# Reading a minibinder interface on a putative kinase

The surface this binder covers spans several helices and neighbouring loops of a putative serine/threonine protein kinase, mixing hydrophobic and charged side chains. The binder is a helical minibinder of 66 residues. All structures here are computed, and every change in binding is a model's estimate rather than a measurement.

Target sequence, possibly a single domain: MTRCGTPAWTAPEIIRGEKYSEKADLYSFGVVMWEMLTRKQPYAGRNFMGVSLDVLEGKRPQIPQDCPAEYKKIMKKCWHNKPEKRPKMEDVVTFLDSLIGEDNDRDQP

Starting binder: SEEEERELRRLHFEFNGRIADKMGEPGGFKEAARFIRRFFEERPKAKTIEERIELARNMIELIKSQ

Modelled complex:
Amino acid sequence: MTRCGTPAWTAPEIIRGEKYSEKADLYSFGVVMWEMLTRKQPYAGRNFMGVSLDVLEGKRPQIPQDCPAEYKKIMKKCWHNKPEKRPKMEDVVTFLDSLIGEDNDRDQP
Amino acid sequence: SEEEERELRRLHFEFNGRIADKMGEPGGFKEAARFIRRFFEERPKAKTIEERIELARNMIELIKSQ
């Protein structure tokens, strides 16, 4: 299997061949948020089949303990097993707006 | 097509990596959030696979220019 169809970013319902919705994109974003936080590969060391099984079983990348609480909350909602539990795209934008803060007080980290 | 889907995933993987690099820089968390926010604002407007590929390419170029 090539890397272009990597299951680590694929929502479980899509792996099962169920109906696609934009909620599947939110699942992918949850994994992206984890990648941005950790700069690691999700499910490192697992092959295509192993990652697919992990995703279907509800296994997710481990969140570091120093992850900001609101970041962790949104990330976990995005990669929820059930698409209807995932946030709306507009909620993610609102979260990102709050993260930016509009008040940049000297380009702090 | 399968080729377009493969290209889109490759572009998303590159975008994610560049965002992660930004987050590791001093003051980079806010800049990374700005790029992600822009992506999520534009994502619903990209209806076709070609539009999604173009969006990803534009985002990568924007990050590279900074």

Each candidate is built from, and compared with, the best design so far, called the incumbent.

## Candidate 1

What does p.Ala20Leu, in the binder's first helix, do to the starting design?

Prediction: Predicted affinity is far higher. The starting design cannot be placed on the target with confidence, whereas Leu20 now rests against target Trp9 and Glu35. The larger hydrophobic side chain probably supplies an anchor that alanine is too short to provide. This candidate becomes the incumbent.

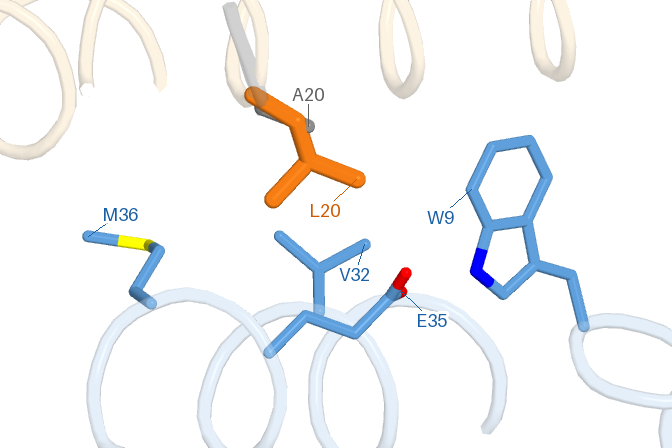
The p.Ala20Leu site, with the old binder laid onto the new pose, shows the old side chain in gray, the new in orange, and target Trp9, Val32, Glu35 and Met36 in blue. These views use one predicted model apiece and draw its polar contacts as dashes; only those that persist from model to model count as bonds in the text.

## Candidate 2

How does p.Ile36Tyr, in the second helix, compare?

Prediction: It gives higher predicted affinity. Ile36 touches target Phe29, Met36 and Leu96; Tyr36 keeps Phe29 and trades the others for Val32. A flat ring may suit this hydrophobic patch better. Elsewhere, binder Phe13 reaches target Arg3, and binder Lys30 gains a hydrogen bond to the backbone of target Glu102. The mutation is carried forward.

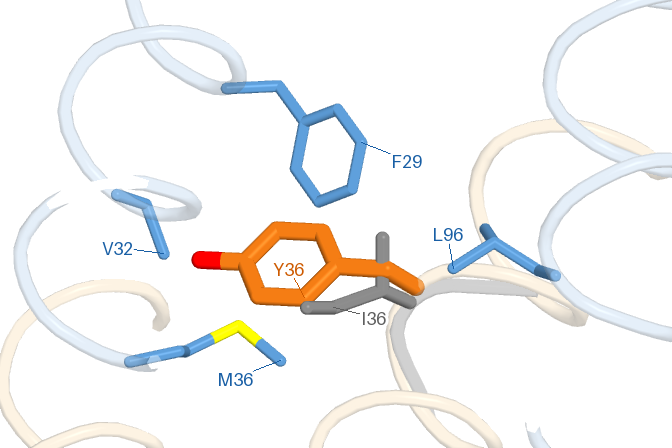
Here p.Ile36Tyr appears with target Phe29, Val32, Met36 and Leu96.

## Candidate 3

What follows from reversing a charge in the second helix with p.Lys30Glu?

Prediction: Predicted affinity is lower. Lys30 donates hydrogen bonds to the backbone of target Ile100, Glu102 and Asn104. Glutamate still touches Ile100 but cannot donate to backbone carbonyls, and its charge probably suits this acidic stretch poorly. The incumbent stays.

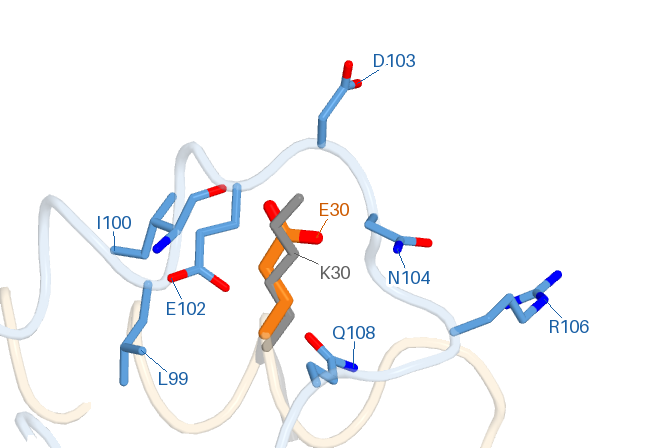
The p.Lys30Glu site is shown beside target Ile100, Glu102, Asp103 and Asn104.

## Candidate 4

How do p.His12Leu and p.Phe13His in the first helix fare together with p.Ala33Leu and p.Phe39Tyr in the second?

Prediction: The combination has higher predicted affinity. Leu33 extends alanine's contact with target Ile100 to Leu99, and Tyr39 adds a hydrogen bond to target Asp25 while keeping the ring against it. Leu12 gives up histidine's hydrogen bond to Asp25, and His13 keeps target Gly5 and Trp9 but leaves Arg3 and Thr6. No single mutation can be credited, and all four enter the incumbent.

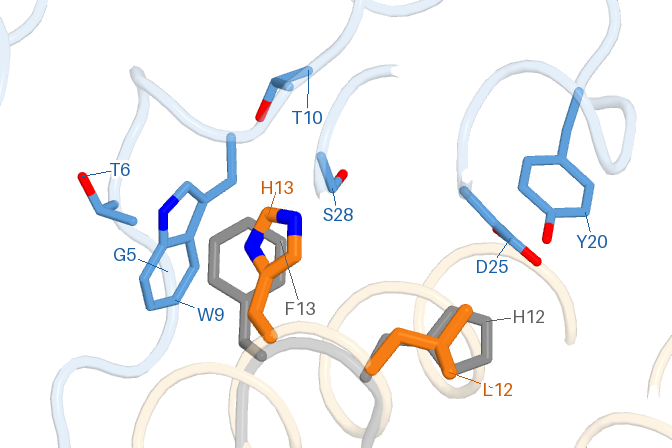
This view shows p.Phe13His and p.His12Leu with target Gly5, Trp9, Tyr20 and Asp25.

## Candidate 5

What is the effect of p.Glu5Tyr, near the start of the first helix?

Prediction: Predicted affinity is essentially unchanged. Glu5 only grazes target Tyr20, while Tyr5 lies against it. This contact at the rim apparently adds little, and the incumbent keeps glutamate.

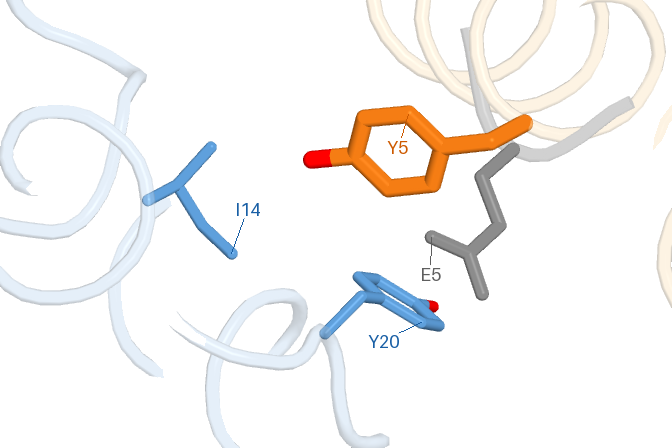
The p.Glu5Tyr site is drawn with target Ile14 and Tyr20.

## Candidate 6

What happens when p.Phe40Tyr adds a hydroxyl in the second helix?

Prediction: The result is lower predicted affinity. Both rings sit among target Leu26, Phe29, Met89 and Val92, and tyrosine adds a hydrogen bond to the backbone of target Asp25. Accommodating the hydroxyl in this hydrophobic site may shift the binder, whose Gly27 loses its backbone hydrogen bond to target Asp107. Phe40 is retained.

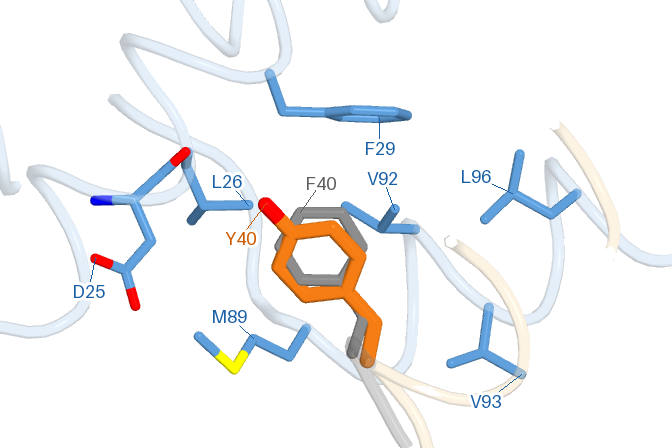
Target Asp25, Leu26, Phe29, Met89 and Val92 surround p.Phe40Tyr.

## Candidate 7

What comes of combining p.Glu5Leu and p.Leu20Met in the first helix with p.Phe40Trp and p.Glu41Asp in the second?

Prediction: Predicted affinity is much lower. The incumbent's Leu20 touches target Arg3, Trp9, Val32 and Glu35, whereas Met20 touches Glu35 and Met36. Trp40 keeps phenylalanine's partners and also reaches target Asp25, against which binder Tyr39 no longer rests. Leu5 meets target Tyr20, and position 41 still only brushes target Val93. Positions 20 and 40 are plausible causes, but neither is isolated. None of the mutations is kept.

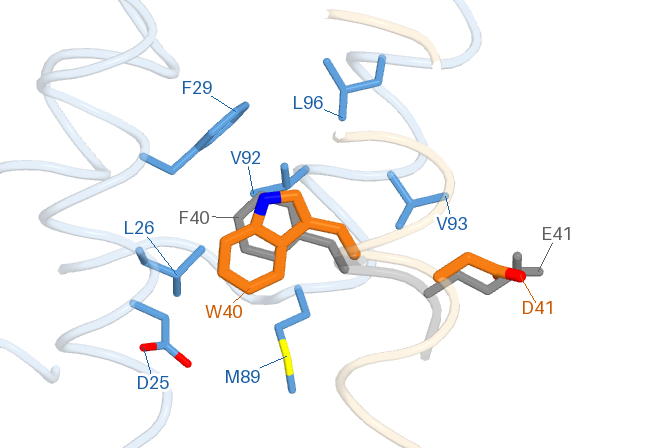
Here p.Phe40Trp and p.Glu41Asp appear with target Asp25, Phe29, Met89 and Val93.

## Candidate 8

How does the second helix respond to p.Leu33Phe?

Prediction: Affinity is predicted to be lower. Phe33 keeps leucine's contacts with target Leu99 and Ile100 and adds target Phe29, Met36, Tyr71 and Leu96. However, binder Phe29 loses target Tyr71 and Arg106, and binder Gly27 loses its bond to target Asp107. The new ring may crowd its neighbour, offsetting the extra contact. Leu33 stays.

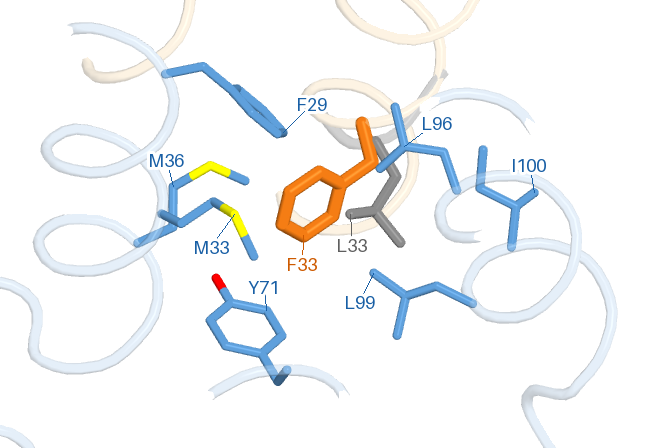
The p.Leu33Phe site is shown among target Phe29, Met36, Tyr71, Leu96, Leu99 and Ile100.

## Candidate 9

What does p.Phe29Lys, early in the binder's second helix, change?

Prediction: It makes predicted affinity far lower. The binder's ring nestles between target Met36, Tyr71 and the tail from Arg106 to Pro109. Lysine merely skims target Asp107 and Gln108, and the bond from binder Gly27 to Asp107 disappears. A flexible, charged chain apparently cannot replace this broad hydrophobic surface. The incumbent stands.

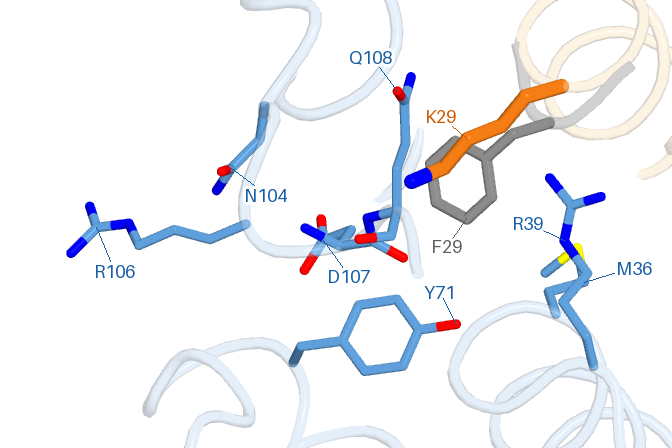
Target Met36, Tyr71, Arg106, Asp107 and Gln108 frame p.Phe29Lys.

## Candidate 10

Where does p.Lys30Arg, in the second helix, leave the design?

Prediction: Predicted affinity is about level with the incumbent's. Arginine keeps lysine's hydrogen bond to the backbone of target Ile100, swaps the backbone of Glu102 for that of Asp103, and still bonds to Asn104. Together with the glutamate result, this suggests that a positive hydrogen-bond donor matters more than its exact partners. Lys30 remains.

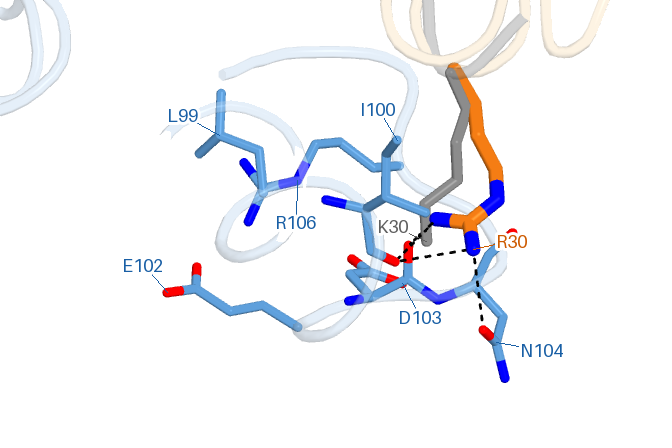
This view shows p.Lys30Arg with target Ile100, Glu102, Asp103 and Asn104.

## Candidate 11

What is the outcome of p.Pro44Glu, at the far end of the second helix?

Prediction: Lower affinity is predicted. Both residues touch target Met89, so the local contacts do not explain the result. Losing proline's rigidity, or placing an acid near target Glu90, might contribute. Proline is kept.

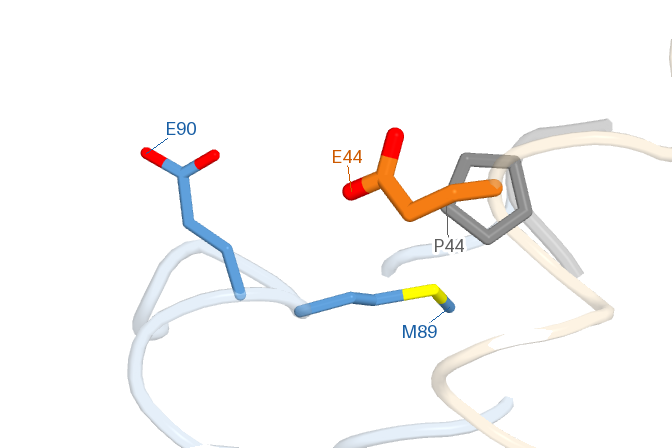
The p.Pro44Glu site is drawn beside target Met89 and Glu90.

## Candidate 12

How does a candidate fare with p.Glu5Gln in the first helix, p.Gly27Tyr in the loop, and p.Tyr36Arg and p.Phe40Trp in the second helix?

Prediction: Its predicted affinity is far lower. Tyr27 touches target Arg106 but lacks glycine's backbone bond to Asp107. Arg36 keeps target Phe29 and loses Val32, bringing charge to a hydrophobic patch. Trp40 again reaches target Asp25, and Gln5, like glutamate, hardly meets target Tyr20. Binder Phe29 also loses target Tyr71, Arg106 and Asp107. The cause cannot be narrowed to one mutation, and all are dropped.

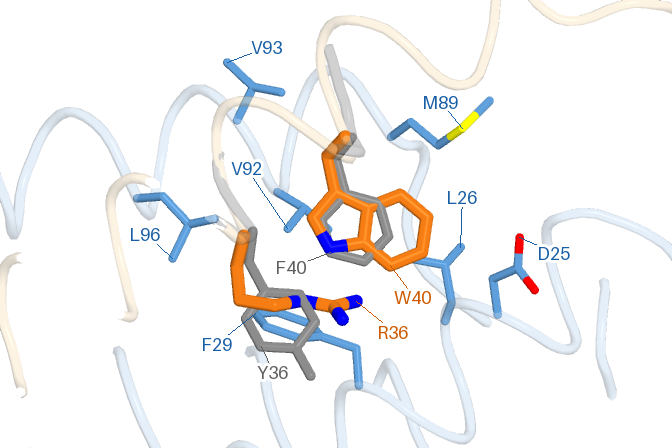
Here p.Phe40Trp and p.Tyr36Arg appear with target Asp25, Leu26, Phe29, Met89 and Val92.

## Candidate 13

What does p.Arg37Lys do in the middle of the second helix?

Prediction: There is no appreciable change in predicted affinity. Either side chain lies along target Val93, Leu96, Asp97 and Ile100 and forms a salt bridge with Asp97. A long chain with a positive tip seems sufficient. The incumbent retains Arg37.

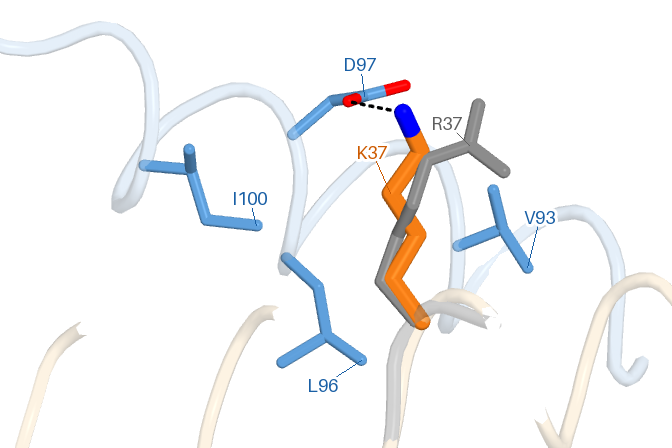
Target Val93, Leu96, Asp97 and Ile100 are shown around p.Arg37Lys.

## Candidate 14

How does p.Leu20Gln, in the first helix, compare with the incumbent?

Prediction: Predicted affinity is much lower. Glutamine keeps target Trp9 and Glu35 but loses Arg3 and Val32, and binder Gly27 and Phe29 lose contacts with the target's tail. Taken with the alanine result, this suggests that the site needs both bulk and hydrophobicity. Leu20 stays.

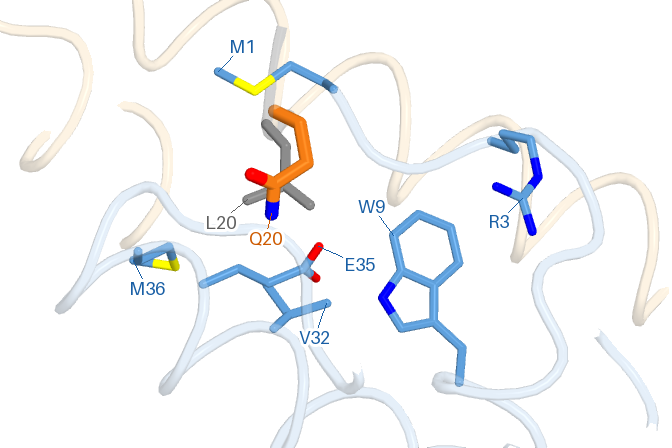
The p.Leu20Gln site is shown with target Arg3, Trp9, Val32 and Glu35.

## Candidate 15

What results from p.Leu33Ile, p.Tyr39Ser, p.Phe40Leu and p.Arg43His, all in the second helix?

Prediction: Far lower affinity is predicted, and the binder can no longer be placed reliably. In the incumbent, Leu33 and Phe40 cover hydrophobic sites, Tyr39 hydrogen-bonds to target Asp25, and Arg43 forms a salt bridge with that same aspartate. Reshaping or shortening them together probably removes too much support, though their separate effects are unknown. The incumbent is unchanged.

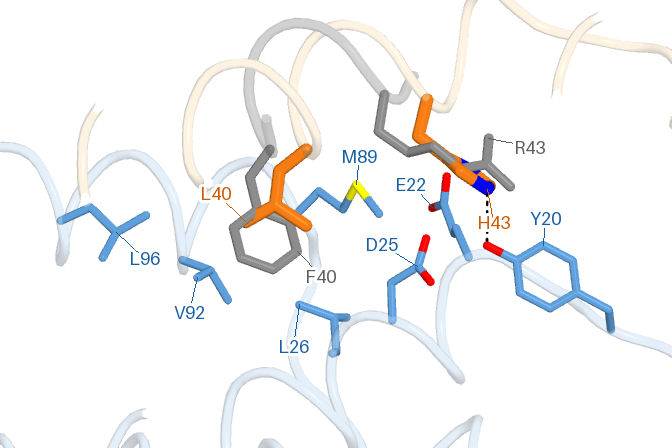
This view shows p.Phe40Leu and p.Arg43His with target Glu22, Asp25, Leu26 and Met89.

## Candidate 16

What is the effect of p.Asn16Trp, in the first helix?

Prediction: Predicted affinity ends up far lower. Asn16 fits against target Trp9 and Val32; tryptophan keeps Trp9 but exchanges Val32 for Asp25 and Ser28. Binder Met23 gains a backbone hydrogen bond to target Arg39, yet binder Gly27 loses target Asp107 and binder Phe29 loses target Tyr71 and Arg106. The bulky ring may force the binder to reposition. Asn16 is retained.

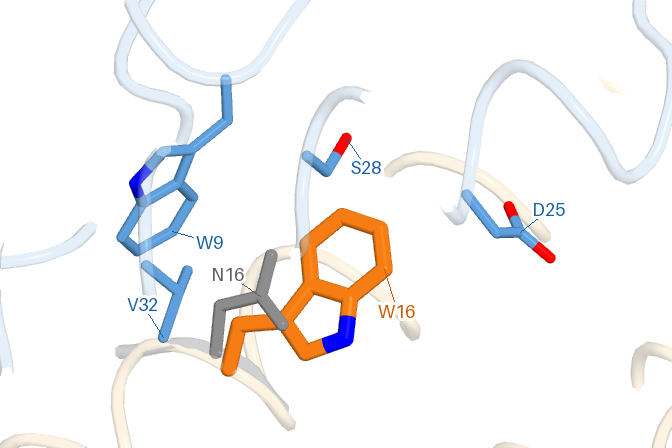
Target Trp9, Asp25, Ser28 and Val32 are drawn around p.Asn16Trp.

## The final design

Candidate 4 is the best overall, with a confidently modelled interface and far higher predicted affinity than the start. It carries p.His12Leu, p.Phe13His, p.Ala20Leu, p.Ala33Leu, p.Ile36Tyr and p.Phe39Tyr.

Final binder: SEEEERELRRLLHEFNGRILDKMGEPGGFKEALRFYRRYFEERPKAKTIEERIELARNMIELIKSQ

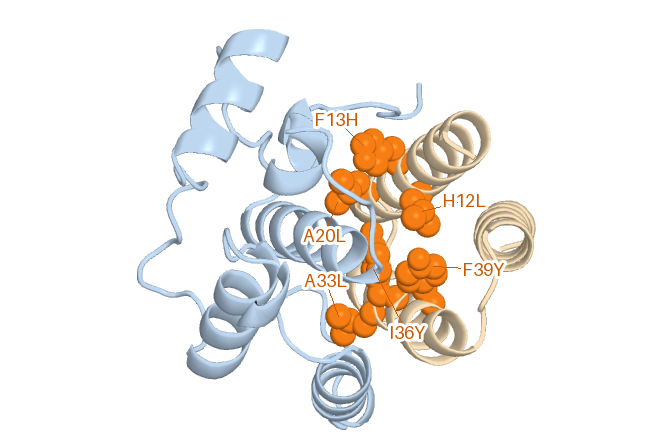
The whole final complex shows the target in pale blue, the binder in pale orange, and side chains that differ from the start as orange spheres.

## What this target wants

The predictions favor well-fitted hydrophobic side chains on the binder: Leu20 against target Trp9 and Val32, Phe29 between target Met36, Tyr71 and the tail, Tyr36 on target Phe29 and Val32, and Phe40 among target Leu26, Phe29, Met89 and Val92. Around these, they favor lysine or arginine at binder position 30, facing the target's backbone, and at position 37, facing target Asp97. Binder Tyr39 and Arg43 engage target Asp25, though neither is tested alone.

They disfavor a small or polar residue at binder position 20, lysine at 29, glutamate at 30 or 44, a hydroxyl at 40, and large rings at 16 or 33. Extra local contact tends not to help when binder Gly27 and Phe29 lose some of their hold on the target's tail.